Substitutions in a minibinder against NAD synthetase

The target is NAD synthetase from Acetobacteraceae, or possibly one domain of it.

Target sequence: MDTWILPLGITEQDVLKYQGFTYLITNLITGKKYIGKKVTHFTRKKKVKGKVKRIKYESDWRTYTGSCAELNDDIQTFGASNFRKEILKLHTSKSAMNYHEIEIQIKNNVLRATDSAGNYEFYNRNILRRYFRNNIGK

The starting design is a 63-residue minibinder: MTAKVFKYPNYIIAIRRIGDEIIAFVLRASDKKVIEELRIPEKLDSDSESEEAARRIVEELER

Folding the sequences together gives this model.
Amino acid sequence: MDTWILPLGITEQDVLKYQGFTYLITNLITGKKYIGKKVTHFTRKKKVKGKVKRIKYESDWRTYTGSCAELNDDIQTFGASNFRKEILKLHTSKSAMNYHEIEIQIKNNVLRATDSAGNYEFYNRNILRRYFRNNIGK
Amino acid sequence: MTAKVFKYPNYIIAIRRIGDEIIAFVLRASDKKVIEELRIPEKLDSDSESEEAARRIVEELER
């Protein structure tokens, strides 16, 4: 199972100190990319001595491959070992993480960027689940 | 990134333009390992030309 490439000097244990990260996944065979974000913890409610408490637990970030169907289909086709998963930046707040994801998605033009043959460079099909590739054109 | 992907029983062929060259990546289907990176000298202007190139690669690999 392929692991995240971490920022310089950062261990996997260090990642758990943050609320989440922005990332880049690259298909090393096709060159196609995906930009996303992932929280390091989930929260669930649990009853302890008759009281409801919020319990944080480690998320599936270690094995996470993004929520994009096309990306996950390609991971099946090409094998996970042919993908590079990189943490771009660790964030101490969800607000900072959300802003940074938008910033790098727009800076990379993820909905429109195409190669010389007109094929999309990114798997991303939307920004904020609000602006959809099919609706904005090339 | 322009890879066209062709799946065969024992191989996966991804044909991609990299700069001015067309490269075929040959993956062994059993373990997904890249076993060949082949420069395609022809100009592949259609999906059918790319599919024919992929078929010829597999035929050569299978003798």

The site on the target takes in the loop L28 to T30 with strand residues G31 and K32, helical residues Q76 to F78 with loop residues G79, S81 and N82, and the loop residues D115 and N119 to E121. All structures and binding effects described here are computed, not measured. Each round alters the parent, meaning the best design so far, and is judged against it. Substitutions carry forward only when a variant becomes the parent.

1. Do K7R and R16Y make the binder less effective at binding the target? Prediction: Yes, less effective. In the parent's first two strands, K7 grazes target T77 and R16 rests against target T30. The variant cannot be placed on the target with confidence, so its contacts and the cause of the decline are uncertain.

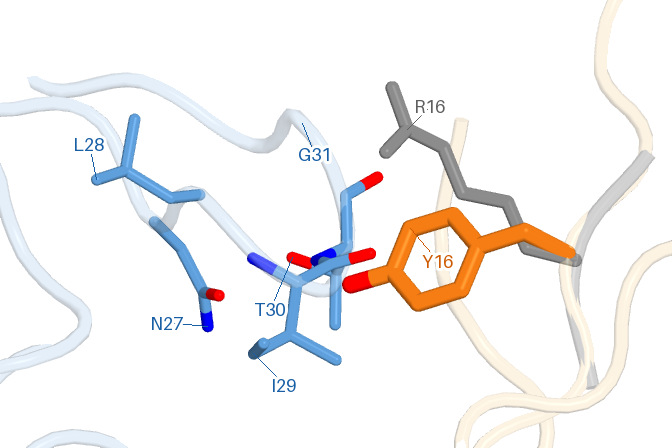
R16Y laid onto the parent's pose near target N27 to G31, with the old side chain gray, the new one orange and target residues blue. In every panel, a dashed line is a polar contact in that particular model; some don't hold up in repeat predictions, and the text doesn't count them.

2. Will F25I and A29K let the binder engage the target more strongly? Prediction: Yes, far more strongly. On the binder's third strand, I25 meets target I29 as the phenylalanine did, while binder L27 loses touch with that residue. Binder loop position 29 has no stable contact before or after. A compact, branched side chain may fit target I29 better than a ring, though neither substitution is tested alone. This variant becomes the parent.

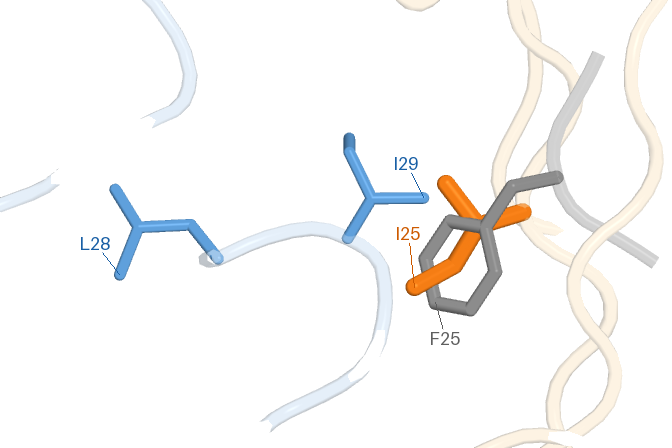
F25I beside target L28 and I29.

3. Does D31T strengthen binding to the target? Prediction: No, binding gets much weaker. Neither residue at this binder loop position holds a lasting contact with the target, so the contacts do not explain the result. Aspartate often stabilizes turns, and might do so here.

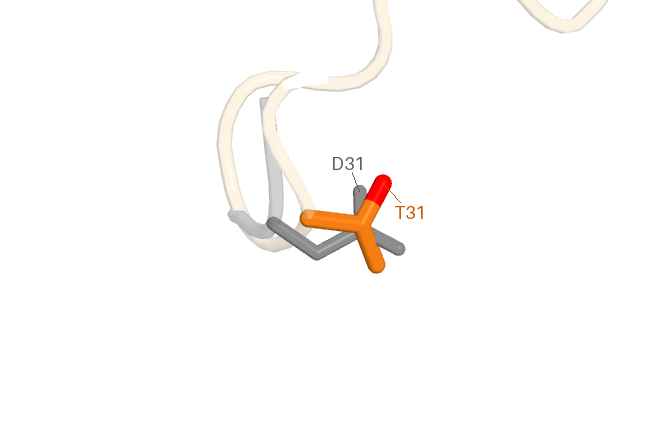
D31T, with no target residue near enough to draw.

4. Does the variant with M1H and I12H weaken or strengthen the association? Prediction: It weakens it greatly. Binder M1 lies against target D115, whereas H1 only brushes target T30, G31, D115 and E121. On the second strand, H12 turns a faint touch on target T77 into closer contact. Histidine may suit either spot poorly, but the effects cannot be separated.

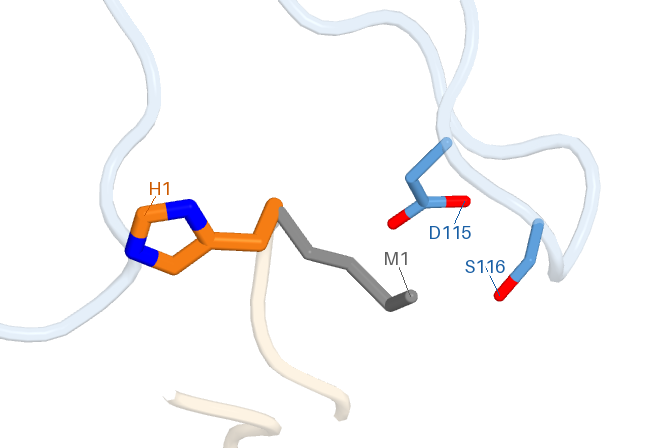
M1H near target D115 and S116.

5. Is binding preserved, improved or reduced following R16W and K32I? Prediction: Sharply reduced. Binder K32, on the fourth strand, hydrogen-bonds to the backbone of target Q76 and T77, lies along T77 to G79, and bonds through its own backbone to target N82. Isoleucine keeps only the F78 contact. Binder W16 trades arginine's bond to the target L28 backbone for one to I29, and binder M1 gains a backbone bond to target E121. Losing lysine's amine, well suited to the carbonyls at a helix end, plausibly contributes.

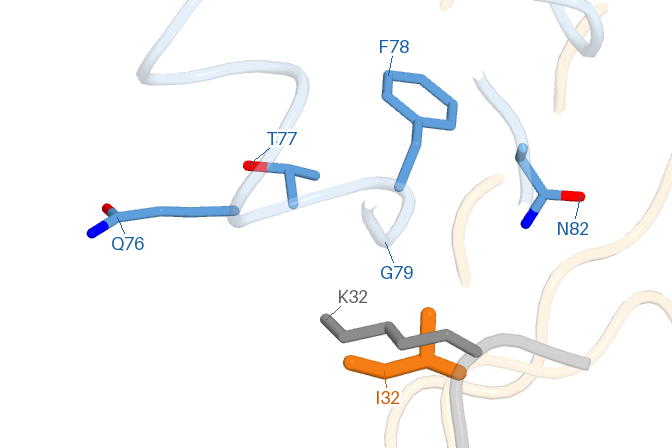
K32I beside target Q76 to G79 and N82.

6. What is the verdict on A3K with R16E: tighter, looser or the same binding? Prediction: Much looser. In the binder's opening loop, K3 keeps alanine's backbone hydrogen bond with target T30 but no longer nestles against it. Binder E16 loses arginine's hold on target L28 and T30, and binder V5 leaves target F78. Glutamate is shorter and cannot donate a hydrogen bond to a carbonyl, which may account for part of the loss.

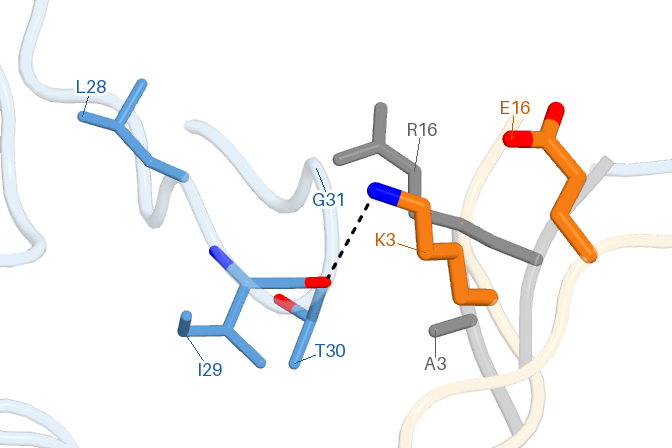
A3K and R16E near target L28 to G31.

7. Do T2R and I12H render the binder less effective? Prediction: Yes, far less effective. Binder T2, in the opening loop, hydrogen-bonds to target D115 through both backbone and side chain, and touches target K32 and E121. R2 merely leans on target D115 and S116. Binder H12 sits closer to target T77 and F78 than isoleucine does, but that extra contact does not rescue the pair.

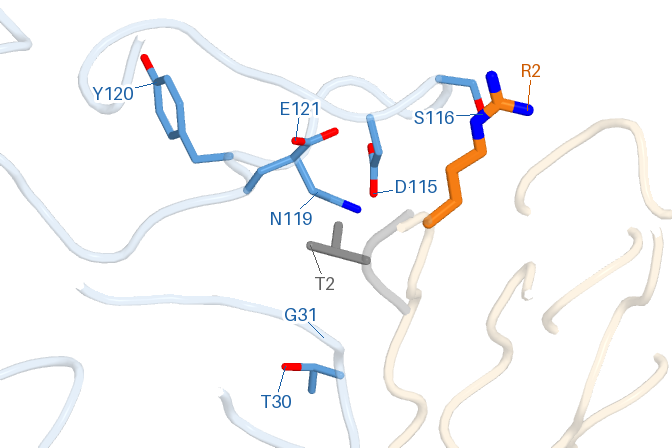
T2R among target T30, G31, D115, S116 and N119 to E121.

8. Will A3Y and I12N let the binder engage the target more strongly? Prediction: No, far less strongly. The parent's A3 tucks against target T30, backbone bonded to backbone, and its I12 skims target T77 and F78. Tyrosine may be too bulky for so close an approach, but the variant has no reliable pose in which to check this.

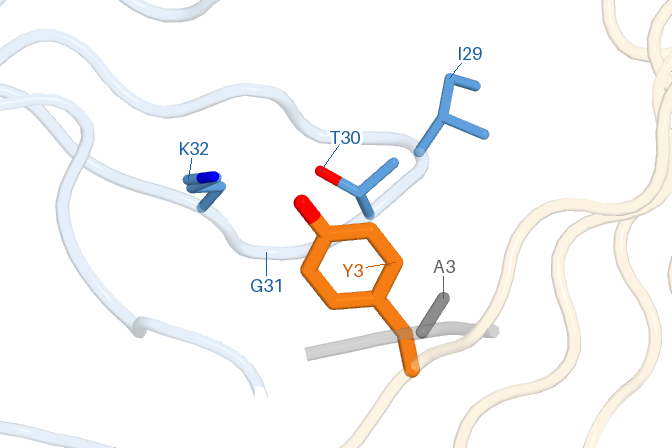
A3Y laid onto the parent's pose beside target I29 to K32.

9. Do T2R and I25L strengthen binding? Prediction: No, binding gets weaker. Binder R2 keeps the backbone bond to target D115 and reaches A117, but gives up threonine's side-chain bond and its contacts with target K32 and E121. Binder A3 loses its backbone bond with target T30. Since binder L25 still meets target I29, the disturbed opening loop seems the likelier cause.

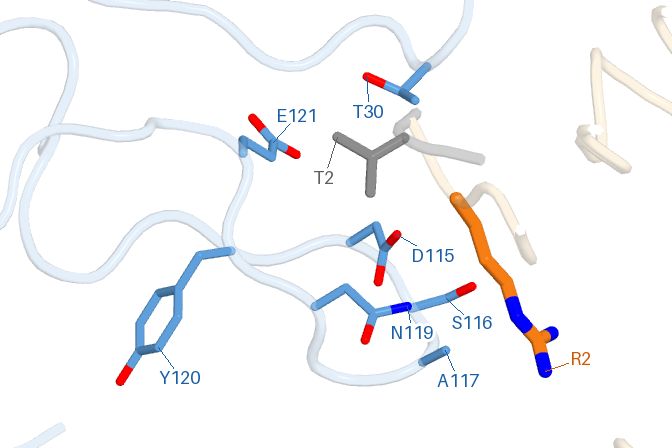
T2R near target T30, D115 to A117 and N119 to E121.

10. Does the variant with M1A and R16T weaken or strengthen the association? Prediction: It weakens it. Binder A1 only grazes target T30, G31 and D115, where methionine sits against D115. Binder T16 retains neither of arginine's contacts with target L28 and T30, probably because it is too short to reach that loop.

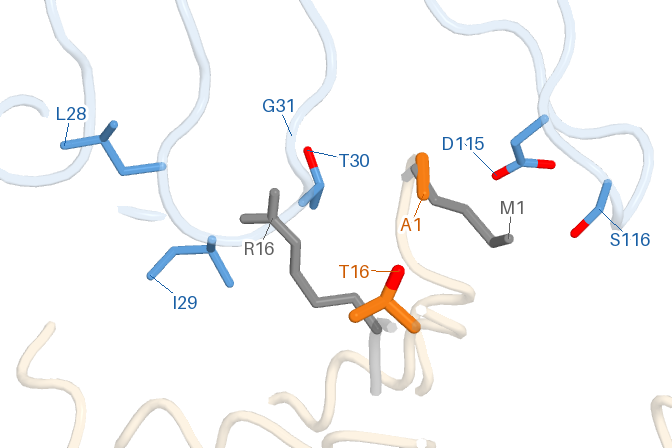
M1A and R16T with target L28 to G31, D115 and S116.

11. Is binding preserved, improved or reduced following M1S and E49D? Prediction: Improved. Binder S1 exchanges methionine's contact with target D115 for light touches on T30, G31 and D115. Position 49, in the binder's helix, has no steady partner on the target either way. The contacts leave the gain unexplained, though methionine appears dispensable. This variant becomes the parent.

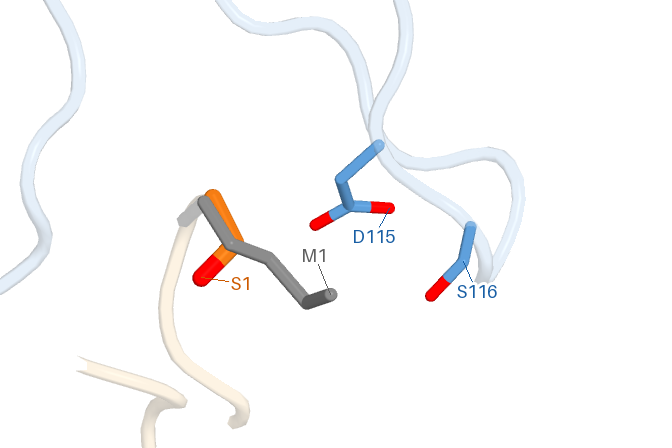
M1S near target D115 and S116.

12. What is the verdict on T2P with L27F: tighter, looser or the same? Prediction: Looser. Binder P2 touches target D115 and E121 but, lacking both a backbone NH and a hydroxyl, makes neither of threonine's hydrogen bonds to D115. On the third strand, F27 keeps target F78 and adds I29. Meanwhile binder V5 and I25 lose those same respective partners, and binder K32 loses its bond to target T77, suggesting that the ring displaces its neighbours.

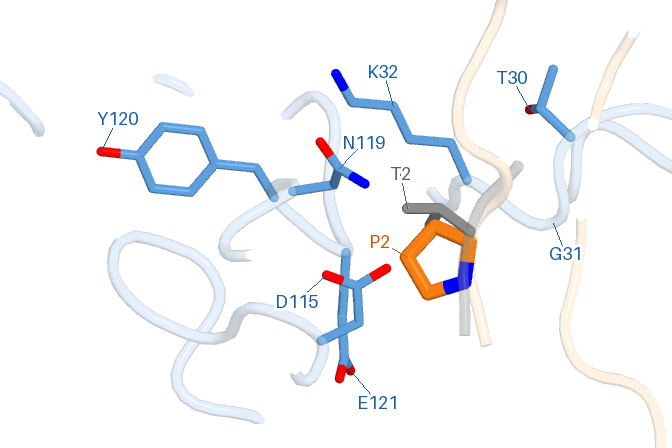
T2P among target T30 to K32, D115 and N119 to E121.

13. Do V5A and L27V make the binder less effective? Prediction: Yes, much less effective. On the binder's first strand, A5 still touches target F78, but binder V27 shifts from F78 to target I29. Binder K7 and I12 settle against target T77. Shortening both side chains probably leaves the F78 ring with too little hydrophobic cover.

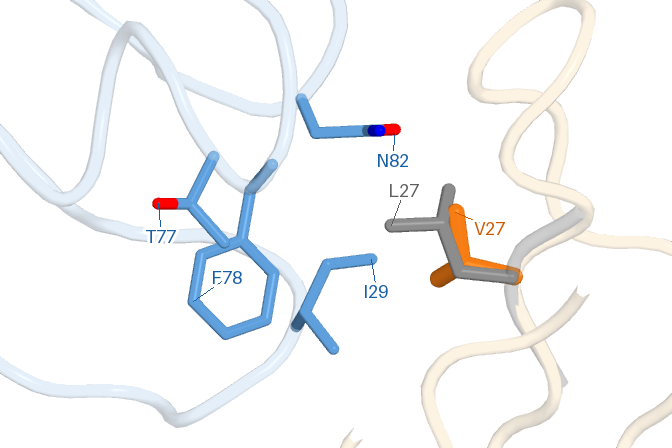
L27V near target I29, T77, F78 and N82.

14. Will A3R and I25M let the binder engage the target more strongly? Prediction: No, much less strongly. Binder R3 loses alanine's backbone bond and snug contact with target T30, and M25 only skims target L28 and I29. Binder T2 also loses its side-chain bond to target D115 and its contacts with target K32 and E121. Long, flexible side chains may fit poorly where compact ones sit close to the target.

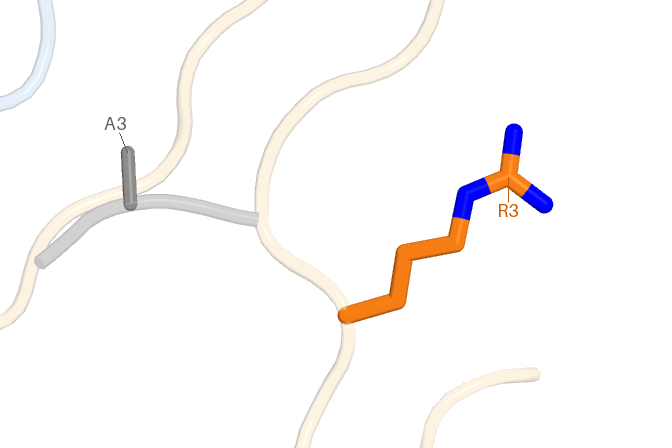
A3R, with the old binder laid onto the new pose and no target residue near enough to draw.

15. Does V34L strengthen binding? Prediction: No, binding gets weaker. On the binder's fourth strand, valine lightly touches target I29 and N82, while leucine presses against I29 alone. The contacts offer no clear reason, although valine's greater preference for strands could matter.

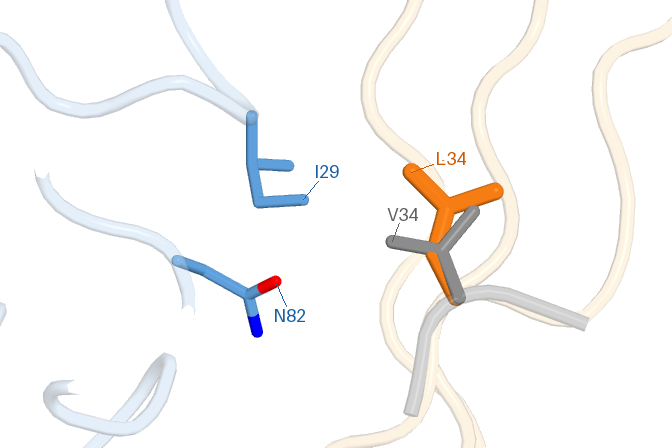
V34L beside target I29 and N82.

16. Does the T2I variant weaken or strengthen the association? Prediction: It strengthens it. Binder I2 keeps the backbone bond to target D115 and spreads across target G31, K32, D115, N119 and E121. Threonine's side-chain bond disappears, as does the bond from binder R16 to target L28. Isoleucine branches like threonine but offers more nonpolar surface, which apparently outweighs these losses. This variant becomes the parent.

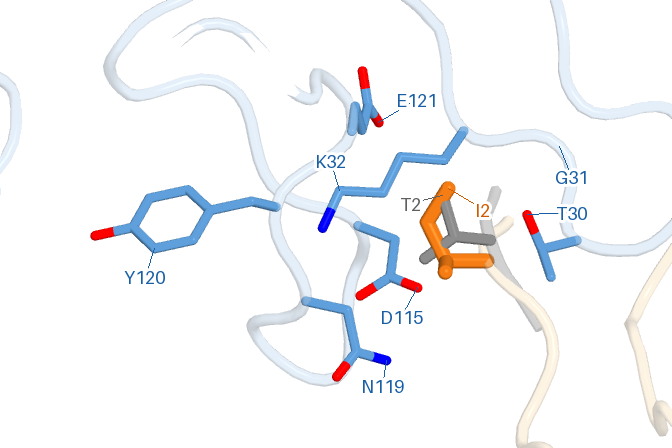
T2I among target T30 to K32, D115 and N119 to E121.

17. Is binding preserved, improved or reduced following A3F and R16K? Prediction: Greatly reduced. Binder F3 still touches target T30, but its backbone bonds to target N119 instead. Binder K16 leaves T30 and just brushes target I29, while binder I2 loses target G31, K32 and its bond to D115. The large ring may push the opening loop out of position, though the lysine could also contribute.

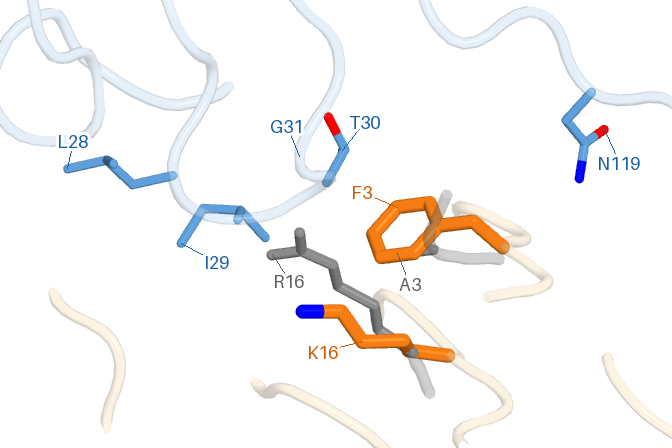
A3F and R16K near target L28 to G31 and N119.

The best design overall comes from round 16. It carries M1S, T2I, F25I, A29K and E49D, has a confidently modelled interface, and is predicted to bind far better than the starting design.

Final sequence: SIAKVFKYPNYIIAIRRIGDEIIAIVLRKSDKKVIEELRIPEKLDSDSDSEEAARRIVEELER

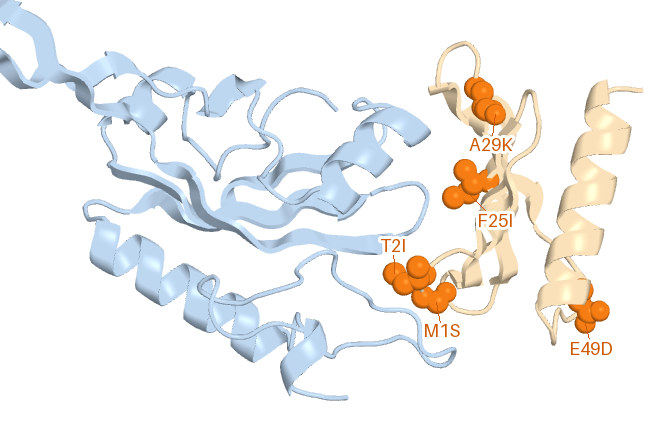
The final complex, with the target pale blue, the binder pale orange and side chains that differ from the start shown as orange spheres.

The predictions favor a binder whose opening loop lies close to the target, with backbone hydrogen bonds from position 2 to target D115 and from position 3 to target T30. Isoleucine is favored at position 2, the only gain traced to a single substitution, and small alanine at position 3. On the binder's strands, they favor medium-sized hydrophobic residues, with I25 against target I29 and V5 and L27 against target F78. Long, basic side chains complete the interface: binder R16 reaches target T30, and binder K32 bonds to the helix end at target Q76 and T77.

The predictions disfavor arginine or proline at binder position 2, bulk at 3, histidine or asparagine at 12, trimming the side chains around target F78, and the replacements tried for binder R16 and K32, although all of that evidence comes from paired substitutions. D31T and V34L each weaken predicted binding on their own, so even binder residues with little or no target contact can be worth keeping.